What gives this site its character? An exposed tryptophan, standing on a strand among tyrosine, valine and leucine, where a binder can lay greasy side chains against it. The target is a Peptidase M23 domain-containing protein from Spirochaetota, of a family best known for zinc enzymes that cut bacterial cell-wall peptides.

The target reads: MGGEPASTPAALLWPHPGKREALSGRITGALIYGQAGDRVLSVSTGLVVWVGPYRGFSRVVLIESENGYTYVYGGNEETLVAVGDRVRKGTQIGLLGRNAHQGIPQLYFLVYRDGVPVDPSQAPRS

What is set against it? A nanobody of 113 residues, numbered here simply in order along the chain. It begins as: DVQLVESGGGLVQPGGSLRLSCAASESLPSEYALAWYRQGPGEQRELVAVIIGEDMKLYADSVKGRFTISRDNAKNMVYLLMSNLRPEDTAVYYCNRIGGKPWGQGTQVTVSS

In this starting design, the binder's Leu47, Val50 and Leu58 all rest on the target's Trp50. Tyr32, in the first binding loop (CDR1), covers Val116 and Pro117, while Ile98, in the third (CDR3), lies on Thr70. Every structure and every outcome below is computed, read from how a structure prediction model scores the interface, and none is measured at the bench. The template is the best design at any moment, and each round edits it.

### Valine 50 and isoleucine 98

What happens when valine 50 goes to tryptophan and isoleucine 98 to histidine? Val50, in CDR2, sits against the target's Trp50. Ile98 lies on Thr70 and pairs backbone to backbone with Gly115.

The double edit underperforms the template in silico, so the template stays. The model cannot settle on a placement, so no new contacts can be read. Perhaps a bulky ring and a polar one suit these greasy spots poorly, but the two edits are not separated.

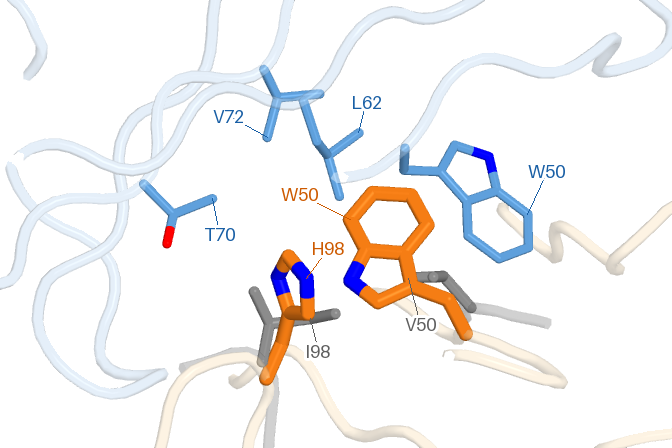
Isoleucine 98 to histidine and valine 50 to tryptophan, with the old side chains in gray, the new ones in orange and the target's Trp50, Leu62, Thr70 and Val72 in blue. Here and below, any dashes link polar atoms that lie close in one sampled model; the text goes by what most predictions agree on, which may be fewer bonds.

### Methionine 56 and tyrosine 59

Can two CDR2 residues both become leucine? Methionine 56 to leucine alters a side chain resting on the target's Tyr54. Tyrosine 59 to leucine alters one that only grazes Trp50 and Pro53.

Predicted affinity is essentially unchanged, and the template is kept. Leu56 still rests on Tyr54, and Leu59 still grazes Trp50. The binder's Arg97 gains a hydrogen bond to the backbone of Asp114. The likely reason for the tie is that one greasy chain replaces another at 56, while 59 has little contact to lose.

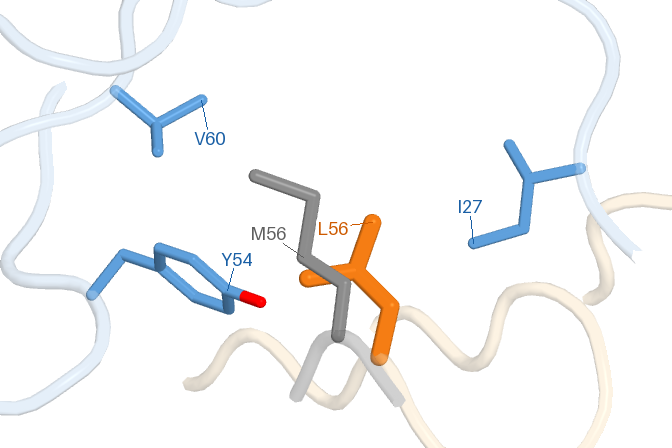
Methionine 56 to leucine, near the target's Ile27, Tyr54 and Val60.

### Leucine 58 and isoleucine 98

What if two aliphatic side chains become aromatic together? Leucine 58 to phenylalanine changes a CDR2 residue lying on the target's Trp50, Tyr54 and Val60. Isoleucine 98 to phenylalanine changes the CDR3 residue on Thr70, which also pairs through its backbone with Gly115.

The pair far outperforms the template in silico and becomes the new template. Phe58 keeps its three neighbors and adds Leu62. Phe98 keeps Thr70 and the Gly115 pairing, and now reaches Val49, Leu62 and Glu64. Nearby, the binder's Tyr37 forms a hydrogen bond to Glu64, and Leu47 moves from Trp50 to Val49. The larger flat rings probably fill this greasy patch better, though the round does not divide the credit between them.

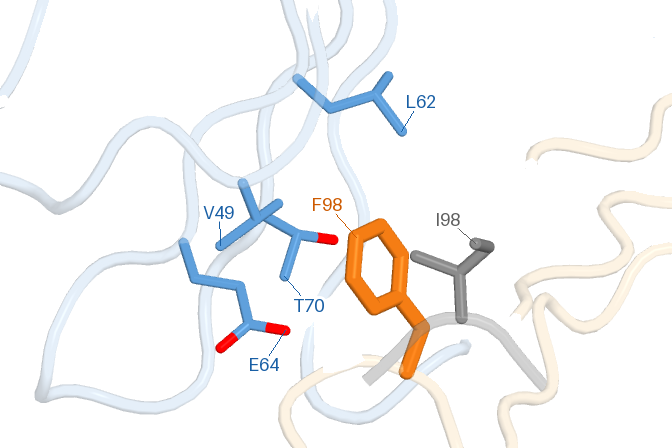
Isoleucine 98 to phenylalanine, beside the target's Val49, Leu62, Glu64 and Thr70.

### Tyrosine 32 and glycine 99

Does a hydroxyl matter more at one place than another? Tyrosine 32 to phenylalanine removes one from the CDR1 ring over the target's Val116 and Pro117. Glycine 99 to serine adds one in CDR3, where the glycine skims Glu64, Gly68, Thr70 and Asp114.

Predicted affinity decreases by a large margin, and the template stands. Phe32 holds the same two residues. Ser99 gains hydrogen bonds to Glu64 and Thr70, yet neighboring Phe98 loses Val49 and Glu64. Even a small side chain at 99 may crowd the ring beside it, though the edits were made together.

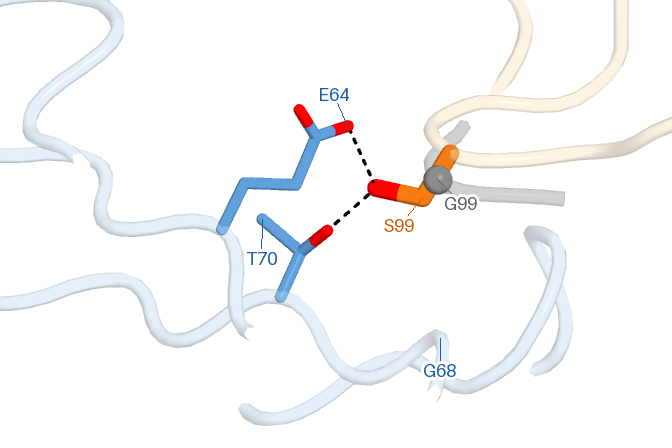
Glycine 99 to serine, facing the target's Glu64, Gly68 and Thr70.

### Phenylalanine 98

How much does one oxygen atom change? Phenylalanine 98 to tyrosine is made alone, at the CDR3 ring that lies against the target's Val49, Leu62, Glu64 and Thr70.

The variant underperforms the template by a wide margin in silico, and it is not carried forward. Tyr98 keeps Thr70 and the backbone pairing with Gly115 but loses its other three neighbors. The Tyr37 hydrogen bond to Glu64 goes too, while the binder's Asp55 gains a salt bridge with the target's Arg55. The added hydroxyl is probably unwelcome among mostly greasy side chains.

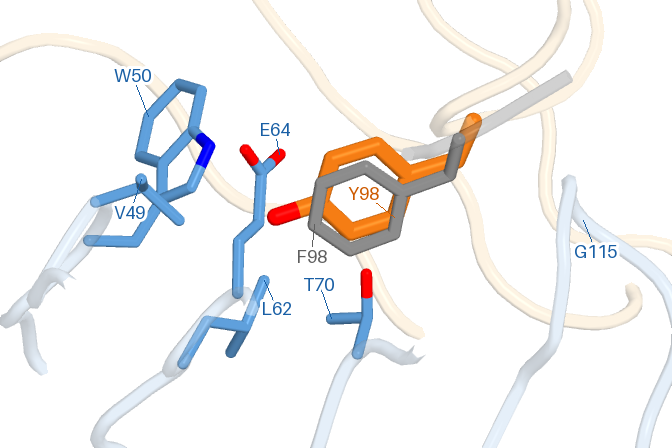
Phenylalanine 98 to tyrosine, with the target's Val49, Trp50, Leu62, Glu64, Thr70 and Gly115.

### Alanine 33

Is there room for an acid in CDR1? Alanine 33 to aspartate, again a lone edit, replaces a small side chain that touches the target's Tyr112 and Gly115 and whose backbone pairs with that of Gly115.

Predicted affinity falls steeply, and the template remains. The model finds no dependable arrangement for this variant, so there are no new contacts to describe. A plausible cause is that aspartate brings both charge and extra size to a tight spot.

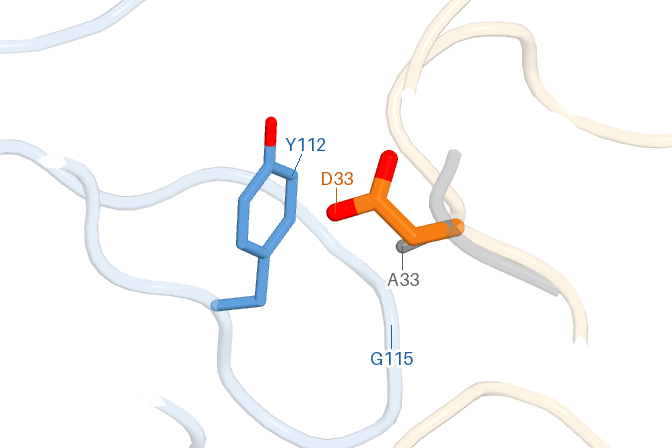
Alanine 33 to aspartate, laid onto the earlier design's pose near the target's Tyr112 and Gly115.

### Tyrosine 32 and isoleucine 52

What if one edit takes away a ring and another adds polarity? Tyrosine 32 to leucine acts on the residue over the target's Val116 and Pro117. Isoleucine 52 to serine acts in CDR2, where the isoleucine rests on Tyr112.

The pair underperforms the template in silico by a large margin, so neither edit is kept. Leu32 now meets only Gly115, and Ser52 trades its greasy contact for a hydrogen bond to Tyr112. Phe98 shifts toward Tyr112, losing Val49 and Glu64, and Arg97 loses its bond to the backbone of Asp114. Serine's shorter, polar side chain may leave the Tyr112 contact underfilled, but this round cannot single it out.

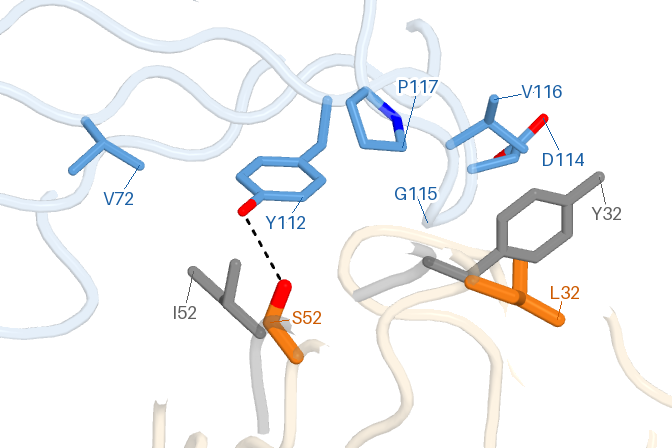
Tyrosine 32 to leucine and isoleucine 52 to serine, near the target's Val72, Tyr112, Asp114, Gly115, Val116 and Pro117.

### Tyrosine 32 and a larger change at glycine 99

Can a positive charge exploit the target's acids? Glycine 99 to arginine places one where the glycine only skims Glu64, Gly68, Thr70 and Asp114. Tyrosine 32 to alanine, in the same round, trims the ring over Val116 and Pro117.

Predicted affinity decreases greatly, and the template is unchanged. Arg99 does lie along Glu64 and Glu66, with hydrogen bonds to the backbone of Ser65 and Glu66. Ala32 merely skims its surroundings. Meanwhile Phe98 loses its backbone pairing with Gly115, and Tyr37 loses its hydrogen bond to Glu64. Arginine's bulk may cost more than its charge returns, though the alanine could contribute.

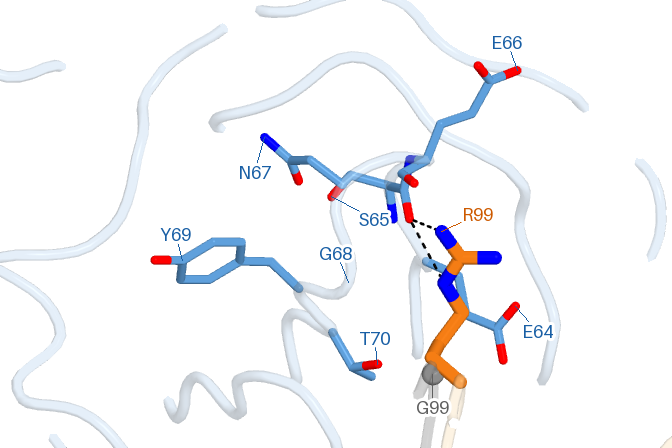
Glycine 99 to arginine, among the target's Glu64, Ser65, Glu66, Asn67, Gly68, Tyr69 and Thr70.

### Glutamate 31 and phenylalanine 98

Does a new tyrosine in CDR1 alter the picture for tyrosine at 98? Glutamate 31 to tyrosine replaces a side chain resting on the target's Pro117. Phenylalanine 98 to tyrosine again alters the ring at Val49, Leu62, Glu64 and Thr70.

The combination underperforms the template by a wide margin in silico and is dropped. The model offers no trustworthy placement, so the new contacts are unknown. Tyrosine 98 alone already brings a large drop on this same template, so it may account for the result; the effect of tyrosine 31 stays unresolved.

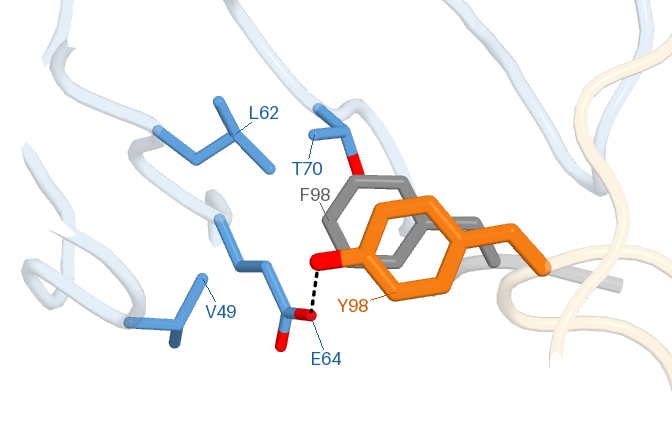
Phenylalanine 98 to tyrosine, close to the target's Val49, Leu62, Glu64 and Thr70.

### Tyrosine 32 on its own

What does the largest aromatic side chain do in CDR1? Tyrosine 32 to tryptophan is the only edit, at the ring covering the target's Val116 and Pro117.

Predicted affinity increases clearly, and this variant becomes the new template. Trp32 keeps Val116 and takes up Gly115 in place of Pro117. Tryptophan's greater size may help, but swapping one neighbor for another does not fully explain the gain.

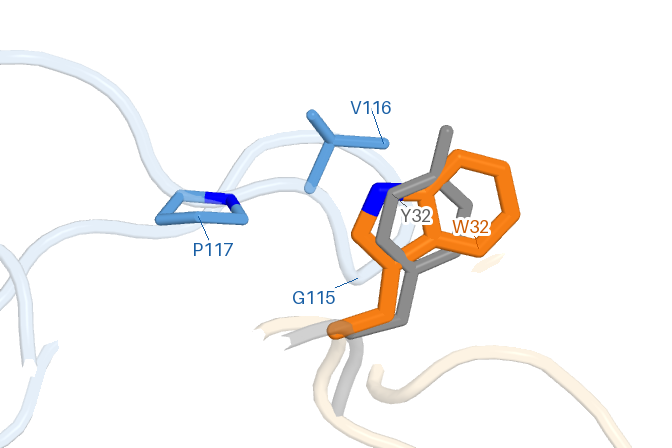
Tyrosine 32 to tryptophan, over the target's Gly115, Val116 and Pro117.

### Glutamate 31 and methionine 56

Can CDR1 lose a charge while CDR2 gains a ring? Glutamate 31 to threonine changes the residue on the target's Pro117. Methionine 56 to phenylalanine changes one that now touches Ile27, Tyr54 and Phe57.

The pair falls far short of the template in silico, and the template holds. Thr31 only brushes Tyr112 and Pro117, whereas Phe56 meets the same three residues as methionine did. These contacts do not explain so large a drop, and neither edit can be blamed.

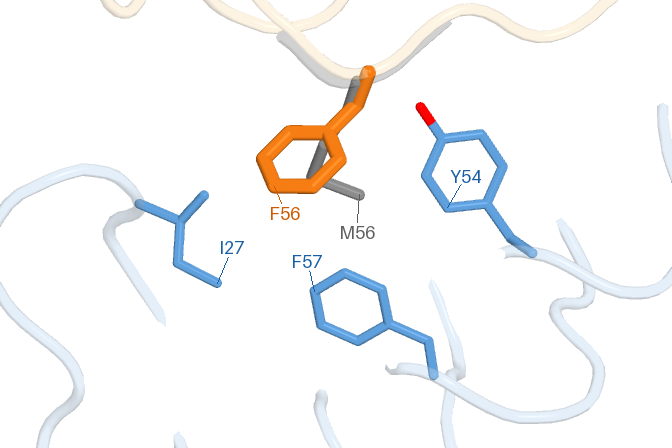
Methionine 56 to phenylalanine, against the target's Ile27, Tyr54 and Phe57.

### Glutamate 54 and phenylalanine 58

What if two CDR2 side chains both shrink? Glutamate 54 to aspartate shortens an acid that forms a salt bridge with the target's Arg26. Phenylalanine 58 to isoleucine removes the ring lying on Trp50, Tyr54, Val60 and Leu62.

Predicted affinity drops heavily, so the edits are discarded. No reliable pose emerges, and the fate of the salt bridge cannot be read. Isoleucine probably covers less of the greasy patch than phenylalanine, but the shortened acid is an equal suspect.

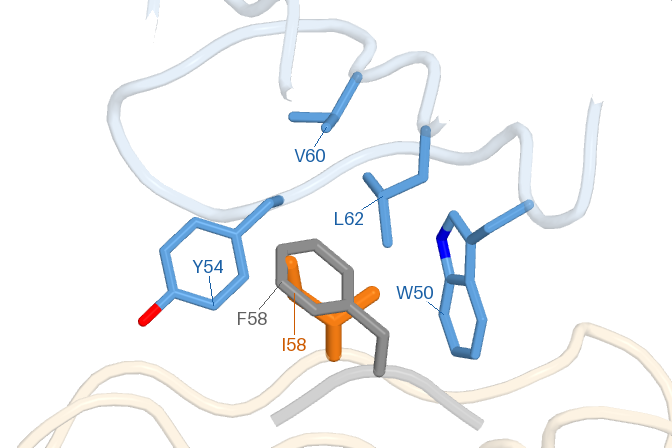
Phenylalanine 58 to isoleucine, facing the target's Trp50, Tyr54, Val60 and Leu62.

### Tryptophan 32 and phenylalanine 58

Are smaller greasy side chains enough at both ends of the site? Tryptophan 32 to phenylalanine acts over the target's Gly115 and Val116. Phenylalanine 58 to leucine acts on Trp50, Tyr54, Val60 and Leu62.

The variant underperforms the template in silico by a large margin and goes no further. Phe32 keeps only Val116, and Leu58 loses Val60. Phe98 and Leu47 both leave Val49, and Arg97 loses its bond to the backbone of Asp114. Less greasy bulk probably means a looser fit, with the blame shared between the two positions.

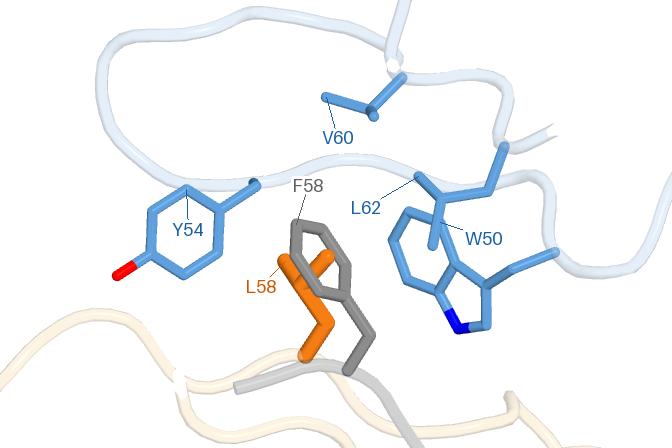
Phenylalanine 58 to leucine, near the target's Trp50, Tyr54, Val60 and Leu62.

### Aspartate 55 and phenylalanine 58

Does a longer acid sit well beside isoleucine 58? Aspartate 55 to glutamate alters a CDR2 residue whose backbone bonds to the target's Tyr54. Phenylalanine 58 to isoleucine again removes the ring over Trp50, Tyr54, Val60 and Leu62.

Predicted affinity decreases sharply, and the template is retained. Glu55 loses the hydrogen bond and lies only loosely near Arg26 and Tyr54. Ile58 keeps Trp50 and Tyr54 but not Val60 or Leu62, and Phe98 loses Val49 and Glu64. Isoleucine's smaller reach may be part of the cause, though the longer acid came with it.

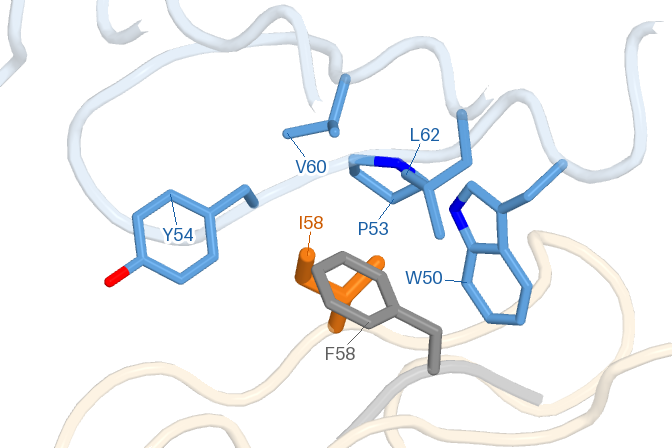
Phenylalanine 58 to isoleucine, with the target's Trp50, Pro53, Tyr54, Val60 and Leu62.

### Serine 30

Is an extra salt bridge worth having? Serine 30 to glutamate puts a negative charge in CDR1, at a residue with no steady contact to the target.

The variant underperforms the template in silico, plainly but not drastically, and is set aside. Glu30 does form a salt bridge with the target's Arg26. One possible reason is that charged groups must shed water to pair, which can cancel the benefit.

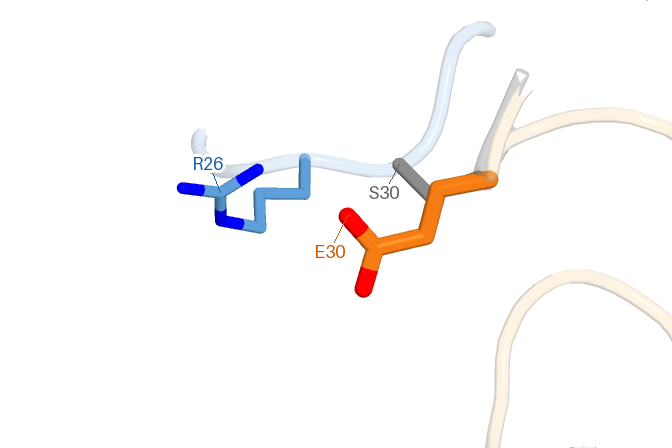
Serine 30 to glutamate, beside the target's Arg26.

### Methionine 56 and lysine 57

How does a ring at 56 fare next to a proline? Methionine 56 to phenylalanine acts on the target's Ile27, Tyr54 and Phe57. Lysine 57 to proline acts on a neighbor whose backbone bonds to Tyr54.

Predicted affinity increases clearly, and the pair enters the template. Phe56 keeps all three neighbors, and Pro57 keeps its backbone hydrogen bond. The backbone of the binder's Asp55 now bonds to the target's Arg55 instead of Tyr54. A ring among aromatic neighbors and a stiffer loop are both plausible helps, but only the pair is shown to gain.

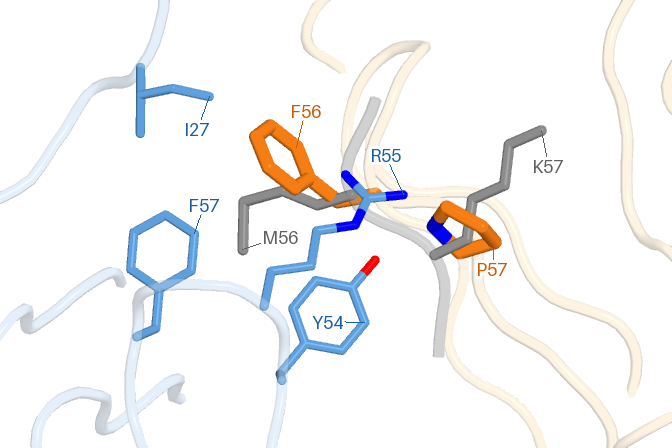
Methionine 56 to phenylalanine and lysine 57 to proline, near the target's Ile27, Tyr54, Arg55 and Phe57.

### Phenylalanine 98 and glycine 100

Can CDR3 take two polar edits? Phenylalanine 98 to tyrosine revisits the ring at the target's Val49, Leu62, Glu64 and Thr70. Glycine 100 to glutamate adds an acid where the glycine just skims Asp114.

The pair underperforms the template by a wide margin in silico, leaving the template as it was. Tyr98 gains a hydrogen bond to Glu64 but gives up Val49 and Leu62, and Tyr37 loses its contacts with Glu64. Glu100 ends up close to Asp114, and two negative charges should repel, though tyrosine 98 could also carry much of the loss.

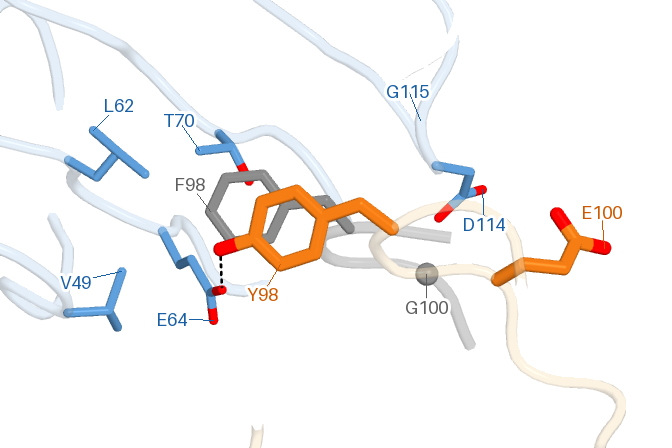
Phenylalanine 98 to tyrosine and glycine 100 to glutamate, by the target's Val49, Leu62, Glu64, Thr70, Asp114 and Gly115.

### Glutamate 31 and tryptophan 32

What remains if CDR1 gives up both its acid and its large ring? Glutamate 31 to serine acts on the target's Pro117, and tryptophan 32 to serine acts over Gly115 and Val116.

Predicted affinity holds level, and the template stays in place. Ser31 still rests on Pro117, while Ser32 only grazes Gly115. The lost contacts would suggest a drop, and why none appears is unclear.

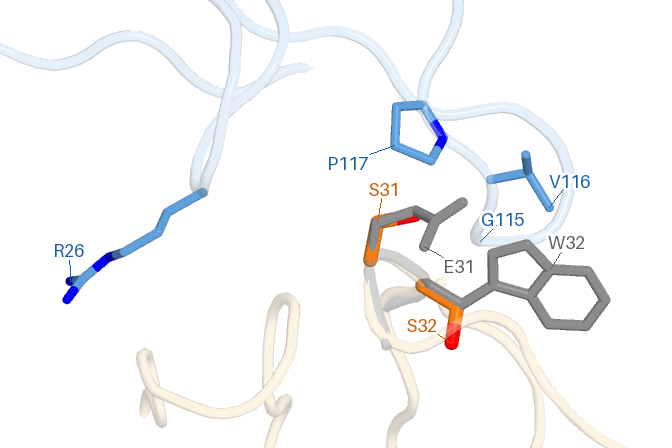
Glutamate 31 to serine and tryptophan 32 to serine, near the target's Arg26, Gly115, Val116 and Pro117.

### The best design

Which design comes out on top? It is the template carrying tryptophan 32, phenylalanine 56, proline 57, phenylalanine 58 and phenylalanine 98. It far outperforms the starting design in silico, with a confidently predicted interface.

The final sequence is: DVQLVESGGGLVQPGGSLRLSCAASESLPSEWALAWYRQGPGEQRELVAVIIGEDFPFYADSVKGRFTISRDNAKNMVYLLMSNLRPEDTAVYYCNRFGGKPWGQGTQVTVSS

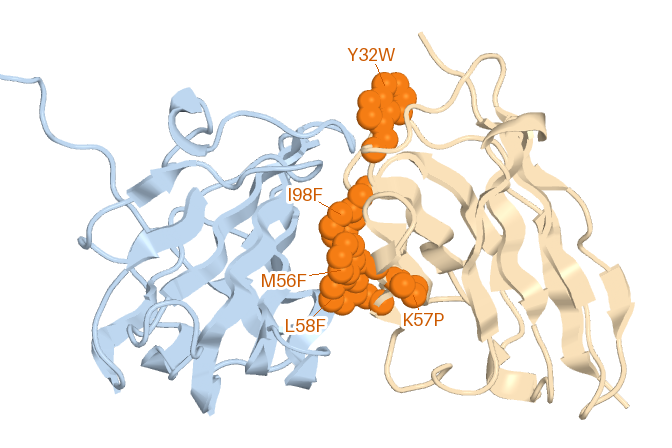
The whole final complex, with the target in pale blue, the binder in pale orange and the side chains that differ from the start as orange spheres.

### What this target wants from a binder

Which positions carry the interface? The predictions favor a greasy, aromatic core. Position 98 wants phenylalanine, against Val49, Leu62, Glu64 and Thr70; tyrosine there fails alone and in both pairings. Position 58 also favors phenylalanine, over Trp50, Tyr54 and Leu62. Isoleucine and leucine do badly in its place, though always alongside another edit.

What suits the edges? Phenylalanine 56 with proline 57 is favored as a pair, beside Ile27, Tyr54 and Phe57. At 32, tryptophan beats tyrosine, yet serine holds level when 31 is also serine, so a large ring helps without being essential.

What is best avoided? The predictions speak against aspartate at 33, where a small alanine fits by Tyr112 and Gly115, and against glutamate at 30, despite its salt bridge. They also favor leaving glycines 99 and 100 alone, more tentatively, since every change there came with another. The general lesson is that a new polar contact is a poor trade if it disturbs the greasy core.